The target was a bacterial helix-turn-helix protein with this sequence: MSDNSIQINVGKQIQKLRESKGLSQQDLAAKCNFEKSNMSRLEAGRVNPTLSTLEKVAKALEVTLIELFSF

The starting binder was an antibody Fv: VH: QVQLQQSGPRLVRPSQTLSLTCAISGDSVTSDNKRWSWIRQSPSRGLEWLGRTAYFWSWINDYAVSVKSRITVNPDTSRNQFTLQLNSVTPEDTALYYCARMFRKIGRGGLYYFDYWGQGTLVTVSS VL: QSALTQPASVSGSPGQSITISCTGTSSDDVSGHVLNWYQQHPDKAPKVLLYEVNKRPSGVSSRFSGSKSGNTASLTISGLQAEDQADYHCSSYASMFTWVFGGGTKLTVL

The site comprised two loops of the target, Gly22–Leu23 and Glu62–Thr64, and the neighbouring helices. Target Glu62 formed salt bridges with heavy-chain Arg35 and Arg52, while heavy-chain Arg104 hydrogen-bonded to its backbone and paired with target Glu67. Light-chain CDR-L3 lay across target Lys21, Gly22 and Leu23. Residues are numbered sequentially along each chain, not by an antibody numbering scheme. All structures and binding outcomes here were predicted by computation, and none was measured in an assay.

## Step 1: Light-chain Met96

With glycine in place of light-chain Met96, predicted affinity fell relative to the starting design. This CDR-L3 methionine had rested against target Leu23 and Asp27. The variant could not be placed reliably on the target, but glycine probably both removed that packing and loosened the loop.

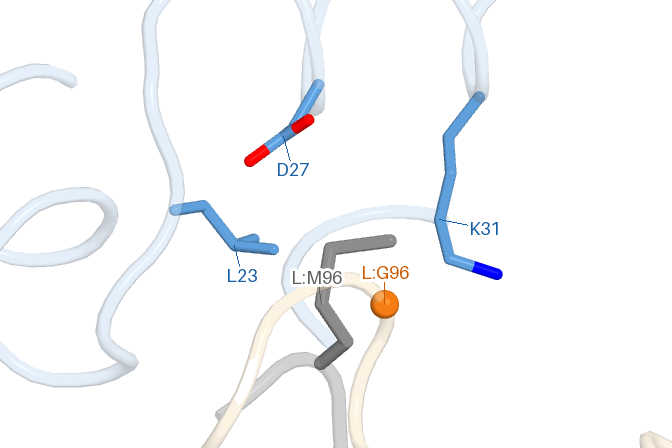
Glycine in place of light-chain Met96, with the old side chain gray, the new residue orange, and target Leu23, Asp27 and Lys31 blue. Dashes in these pictures mark polar contacts in a single prediction; the description keeps to bonds found in a majority of the models.

## Step 2: Light-chain Tyr93

Threonine in place of light-chain Tyr93, also in CDR-L3, was predicted to be deleterious. The tyrosine had lain against target Lys21 and hydrogen-bonded to its backbone. No dependable binding geometry emerged; threonine retains a hydroxyl but was probably too short to deliver it.

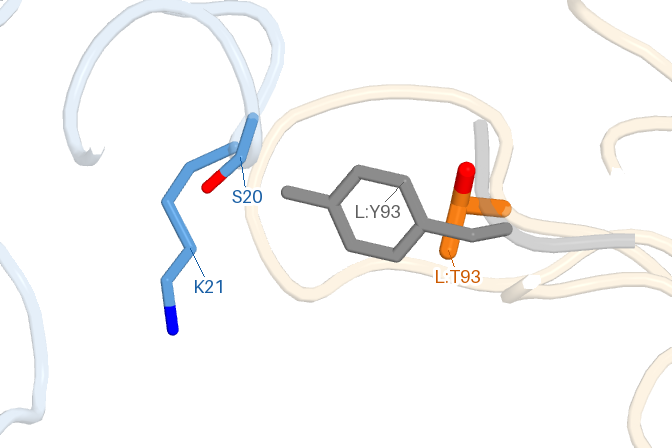
Threonine in place of light-chain Tyr93, overlaid on the earlier pose beside target Ser20 and Lys21.

## Step 3: Three aromatic positions

Isoleucine in place of heavy-chain Phe56, tyrosine in place of heavy-chain Trp57 and phenylalanine in place of light-chain Tyr93 together lowered predicted affinity. In CDR-H2, Phe56 had covered target Glu62, Val63 and Thr64, and Trp57 had met target Glu55, Ala58 and Lys59. The new contacts were uncertain. Either the smaller CDR-H2 side chains or the missing light-chain hydroxyl could have been responsible.

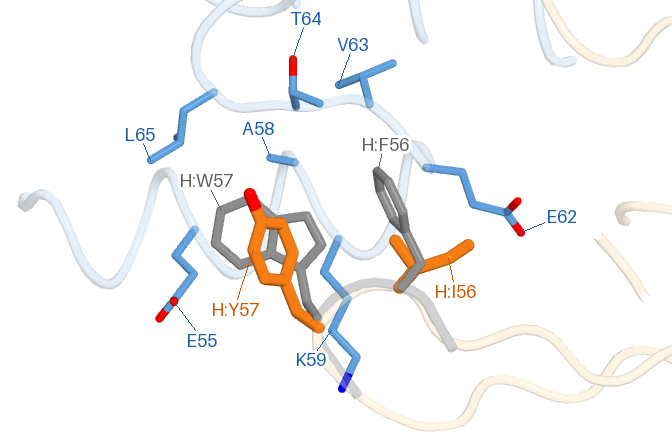
Isoleucine and tyrosine in place of heavy-chain Phe56 and Trp57, overlaid on the earlier pose near target Glu55, Lys59 and Glu62.

## Step 4: Heavy-chain Ile60, Ile106 and Tyr112

The heavy chain received threonine in place of Ile60 in CDR-H2, with asparagine in place of Ile106 and phenylalanine in place of Tyr112 in CDR-H3. Predicted affinity fell. The isoleucines had packed against target Glu62 and Glu67, respectively, and the tyrosine had grazed target Lys21 and Glu62. Without a trustworthy model of the variant complex, the cause remained unresolved.

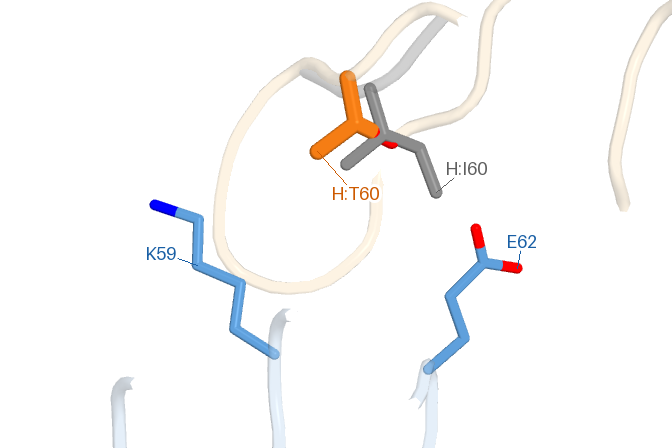
Threonine in place of heavy-chain Ile60, with target Lys59 and Glu62.

## Step 5: Light-chain Phe97

Predicted affinity fell with lysine in place of light-chain Phe97. This CDR-L3 ring had nestled among target Lys21, Leu23, Lys31, Leu61 and Glu62, where leucines and the hydrocarbon stems of charged residues offered a nonpolar surface. The new lysine's position was uncertain, but a flexible cation seemed poorly suited to that surface and its flanking positive charges.

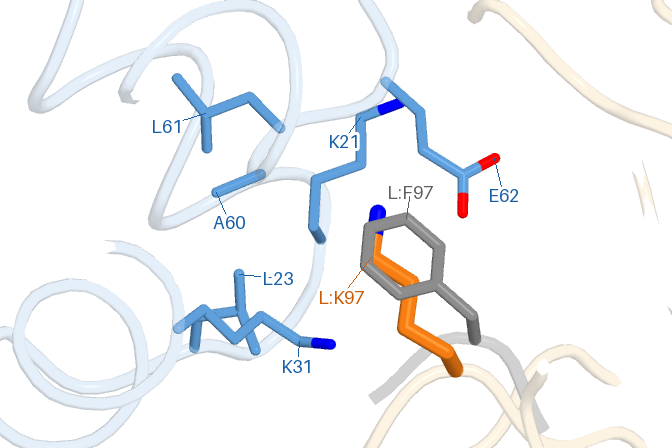
Lysine in place of light-chain Phe97, overlaid on the earlier pose among target Lys21, Leu23, Lys31 and Leu61.

## Step 6: Light-chain Tyr93

Serine in place of light-chain Tyr93 was predicted to be deleterious. As with threonine, the complex was poorly defined. A small alcohol apparently could not reproduce the ring's packing or its reach to the backbone of target Lys21.

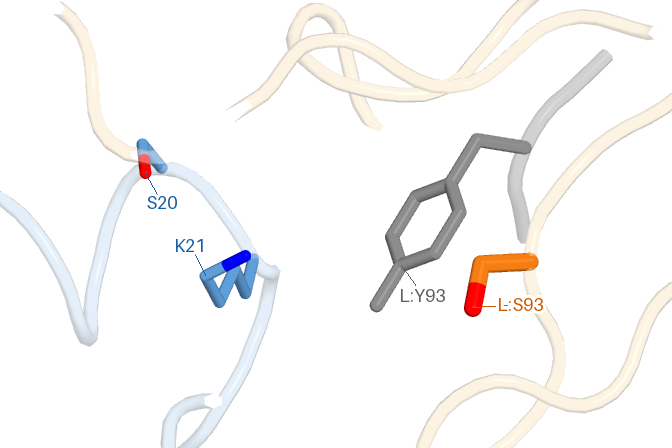
Serine in place of light-chain Tyr93, with target Ser20 and Lys21.

## Step 7: Heavy-chain Arg52 and CDR-L3

Tyrosine in place of heavy-chain Arg52 accompanied lysine in place of light-chain Tyr93 and serine in place of light-chain Met96, and predicted affinity dropped. These replacements removed a charged partner of target Glu62 and side chains that had covered target Lys21 and Leu23. No convincing arrangement was found, and any of these losses could have mattered.

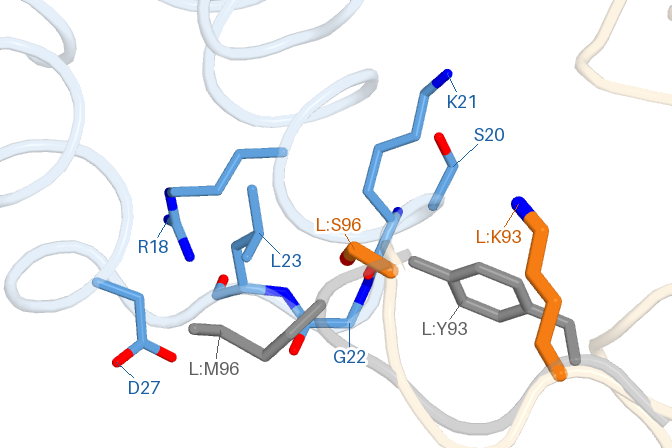
Lysine and serine in place of light-chain Tyr93 and Met96, overlaid on the earlier pose near target Lys21, Leu23 and Asp27.

## Step 8: Heavy-chain Phe56, Trp57 and Leu111

A heavy chain with leucine in place of Phe56, tyrosine in place of Trp57 and arginine in place of Leu111 gave lower predicted affinity. The aromatic pair had lain along the target between Glu55 and Thr64, whereas Leu111, in CDR-H3, had made no persistent contact. The variant's orientation was uncertain, and this step could not separate the three effects.

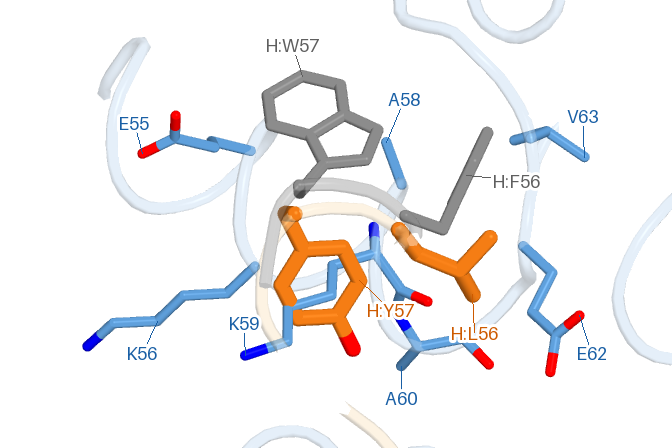
Leucine and tyrosine in place of heavy-chain Phe56 and Trp57, overlaid on the earlier pose near target Ala58, Lys59 and Glu62.

## Step 9: Light-chain Phe97

Aspartate in place of light-chain Phe97 was predicted to be deleterious. An acid might have paired with target Lys21 or Lys31, but no reliable complex resulted. Since both charges had now fared worse, the ring's nonpolar contact with target Leu23 and Leu61 probably mattered more than charge matching.

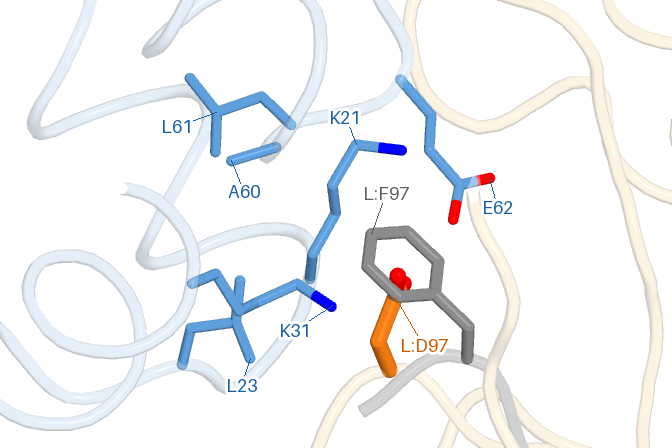
Aspartate in place of light-chain Phe97, among target Lys21, Leu23, Lys31 and Leu61.

## Step 10: Positions in three loops

Lysine in place of heavy-chain Arg35, valine in place of heavy-chain Ile60 and phenylalanine in place of light-chain Tyr93 reduced predicted affinity. The CDR-H1 arginine and the isoleucine had both engaged target Glu62, and the tyrosine had bonded to target Lys21. The new geometry was unclear, but each conservative replacement gave something up: a guanidinium group, a carbon of reach or a hydroxyl.

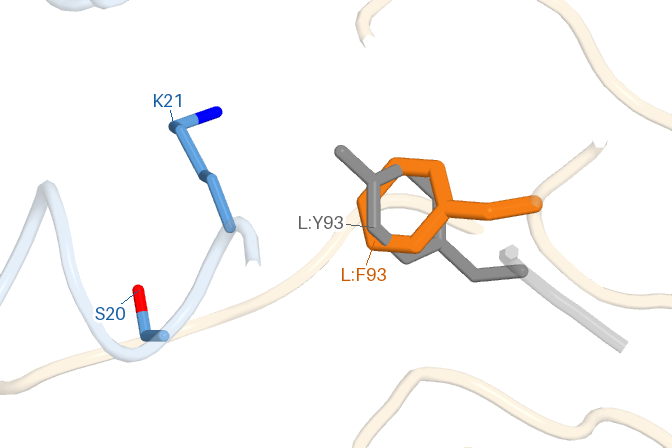
Phenylalanine in place of light-chain Tyr93, with target Ser20 and Lys21.

## Step 11: Heavy-chain Phe56

With lysine in place of heavy-chain Phe56, predicted affinity fell, leaving the starting antibody as the best design so far. The ring had spanned target Glu62 to Thr64, and the variant had no well-defined placement. Any attraction to that glutamate apparently failed to compensate for putting a charge at a packing position.

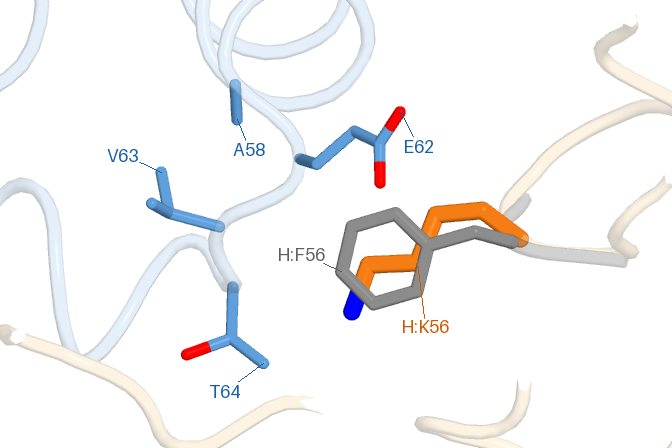
Lysine in place of heavy-chain Phe56, overlaid on the earlier pose beside target Glu62, Val63 and Thr64.

## Step 12: Heavy-chain Phe56

With leucine in place of heavy-chain Phe56, predicted affinity rose sharply, and this became the best design so far. Leucine kept the packing against target Glu62 but not against Val63 or Thr64. Elsewhere in the heavy chain, Leu111 gained contact with target Lys21, Trp57 left target Glu55, Ser58 lost its hydrogen bond to target Lys59, and Ile60 eased away from target Glu62.

These contacts did not readily explain so large a gain, although a smaller nonpolar residue may have let the antibody settle better. The same leucine had appeared in step 8, implicating one or both of its companions in that decline.

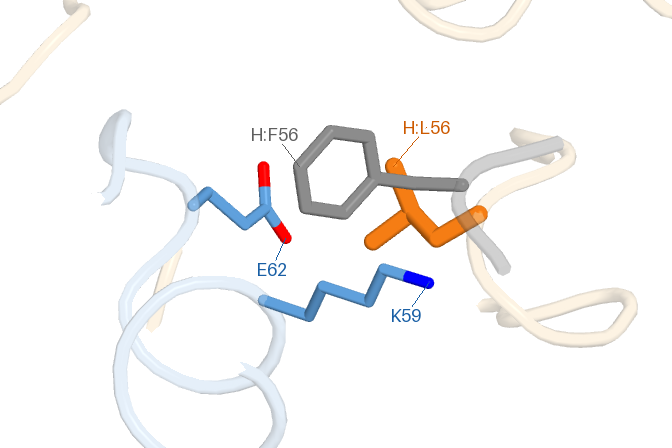
Leucine in place of heavy-chain Phe56, with the old binder overlaid on the new pose near target Lys59 and Glu62.

## Step 13: Heavy-chain Asp32

Glutamate in place of heavy-chain Asp32, added to the design carrying heavy-chain Leu56, was predicted to be deleterious. Neither acid at this CDR-H1 position touched the target consistently, so the contacts offered no explanation.

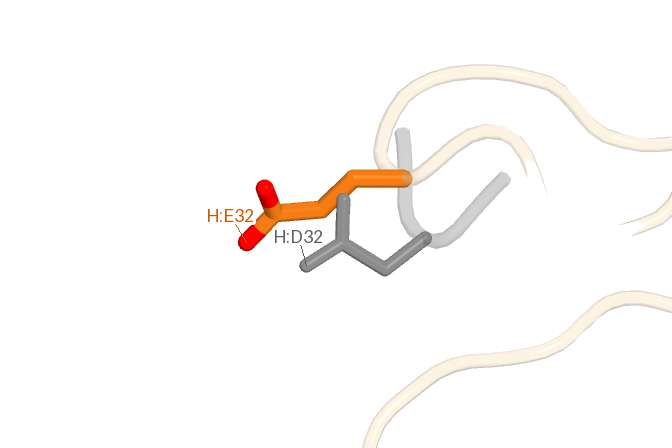
Glutamate in place of heavy-chain Asp32, with the old binder overlaid on the new pose.

## Step 14: Heavy-chain Ile60 and Gly109, light-chain Ser31

Glutamine in place of heavy-chain Ile60, proline in place of heavy-chain Gly109 and arginine in place of light-chain Ser31 made predicted affinity fall steeply. The CDR-H3 glycine's backbone hydrogen bond to target Lys21 dwindled to a glancing contact, and the CDR-L1 serine's bond to the backbone of target Ser20 gave way to packing. The glutamine merely brushed target Lys31.

Heavy-chain Leu111 also lost its packing against target Lys21. Gains elsewhere, including heavy-chain Trp57 against target Lys31 and Cys32, apparently did not offset these losses.

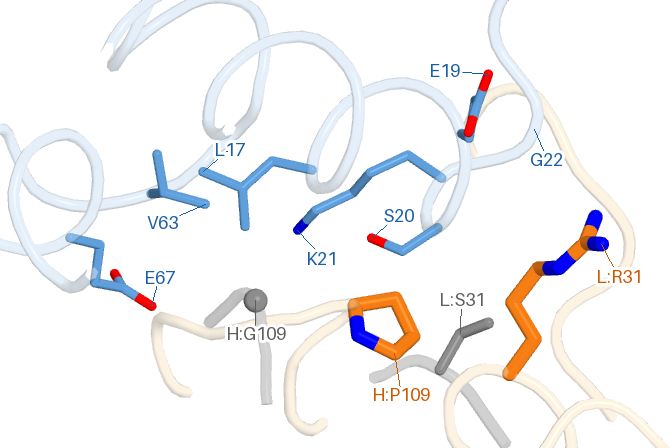
Proline in place of heavy-chain Gly109 and arginine in place of light-chain Ser31, near target Leu17, Ser20 and Lys21.

## Step 15: Heavy-chain Arg108, light-chain Ser31 and Tyr93

Serine in place of heavy-chain Arg108, arginine in place of light-chain Ser31 and phenylalanine in place of light-chain Tyr93 were together predicted to be strongly deleterious. The original CDR-H3 arginine had no lasting contact, but the light-chain residues had hydrogen-bonded to the backbone of target Ser20 and Lys21. Losing their hydroxyls was a plausible cause, although the variant could not be positioned with confidence.

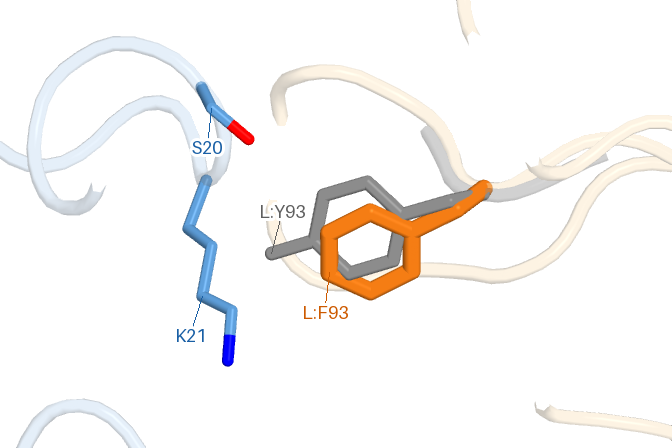
Phenylalanine in place of light-chain Tyr93, overlaid on the earlier pose beside target Ser20 and Lys21.

## Step 16: Heavy-chain Ile60, Gly109 and Gly110

The heavy chain received arginine in place of Ile60, proline in place of Gly109 and threonine in place of Gly110. Predicted affinity rose greatly, and all three joined Leu56 in the best design so far. This time the proline preserved the backbone hydrogen bond to target Lys21 while packing against target Leu17 and Ser20. The threonine skimmed target Ser20 and Lys21, whereas its predecessor had brushed target Glu62, Val63 and Glu67.

Heavy-chain Arg104 gained packing against target Val63 and recovered its original bond to the backbone of target Glu62. Against this, heavy-chain Arg60 and Arg104 lay near the like charges of target Lys31 and Lys21, respectively. Packing was also lost between heavy-chain Leu111 and target Lys21, and from light-chain Asp28 and Val30 onto target Ser20.

Replacing adjacent glycines may have stiffened CDR-H3 in a suitable shape. No single replacement could be credited, however, and step 14 showed that the proline did not guarantee a gain.

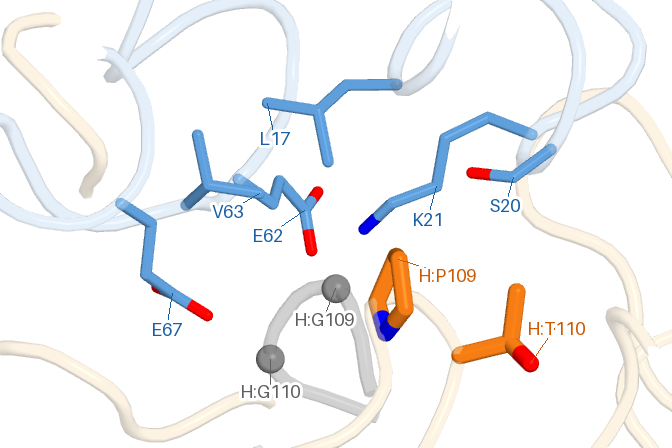
Proline and threonine in place of heavy-chain Gly109 and Gly110, near target Leu17, Ser20, Lys21 and Val63.

## Step 17: Heavy-chain Arg60, light-chain His33 and Ser95

With methionine in place of heavy-chain Arg60 and asparagine in place of both light-chain His33 and Ser95, predicted affinity fell markedly. Methionine removed the like charge near target Lys31 but scarcely reached that residue. The CDR-L1 histidine's faint contact with target Ser20 vanished, as did the CDR-L3 serine's hydrogen bond to the backbone of target Gly22. Heavy-chain Pro109 also lost its bond to target Lys21, and light-chain Phe97 its packing against target Leu23, suggesting a general loosening along this stretch.

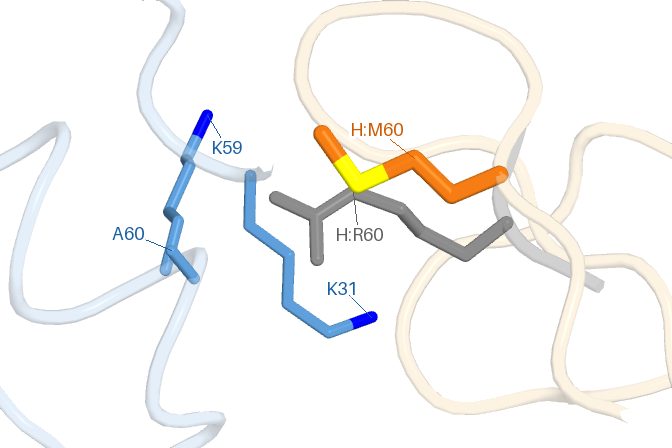
Methionine in place of heavy-chain Arg60, with target Lys31, Lys59 and Ala60.

## What the predictions favored

The best design overall came from step 16: VH: QVQLQQSGPRLVRPSQTLSLTCAISGDSVTSDNKRWSWIRQSPSRGLEWLGRTAYLWSWRNDYAVSVKSRITVNPDTSRNQFTLQLNSVTPEDTALYYCARMFRKIGRPTLYYFDYWGQGTLVTVSS VL: QSALTQPASVSGSPGQSITISCTGTSSDDVSGHVLNWYQQHPDKAPKVLLYEVNKRPSGVSSRFSGSKSGNTASLTISGLQAEDQADYHCSSYASMFTWVFGGGTKLTVL

It differed from the start by heavy-chain Leu56, Arg60, Pro109 and Thr110. Its predicted affinity was far higher, and its interface was modelled with moderate confidence.

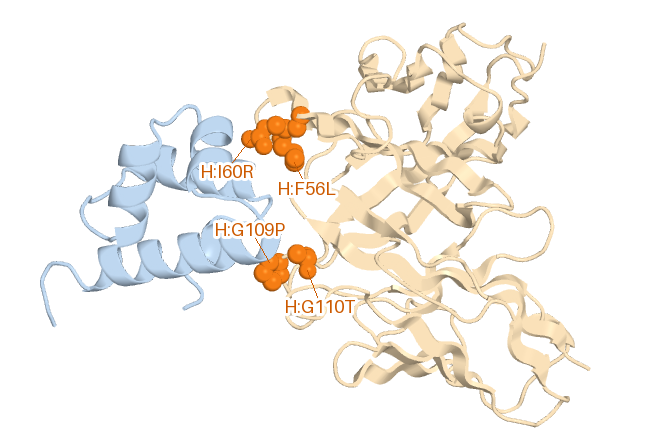
The final complex, with the target pale blue, the binder pale orange and the side chains that differ from the start as orange spheres.

The predictions favored a binder that hydrogen-bonded to the target's Ser20–Gly22 stretch and supplied positive partners for target Glu62 and Glu67. Light-chain Tyr93, Ser95 and the Met96 backbone served the first role, with heavy-chain Tyr112 and the Pro109 backbone. Heavy-chain Arg35, Arg52 and Arg104 served the second, although none was varied alone. Heavy-chain Asp32 and Trp57 engaged target Lys59.

For packing, the preferred side chains were aromatic at light-chain 93 and 97, long and nonpolar at light-chain 96, and medium-sized and aliphatic at heavy-chain 56. Heavy-chain Arg60, Pro109 and Thr110 were supported only as a set. The predictions argued against charge at light-chain 97, small alcohols at light-chain 93, glycine at light-chain 96, lysine at heavy-chain 56 and glutamate at heavy-chain 32, and against combinations that sacrificed hydrogen bonds to the target's backbone.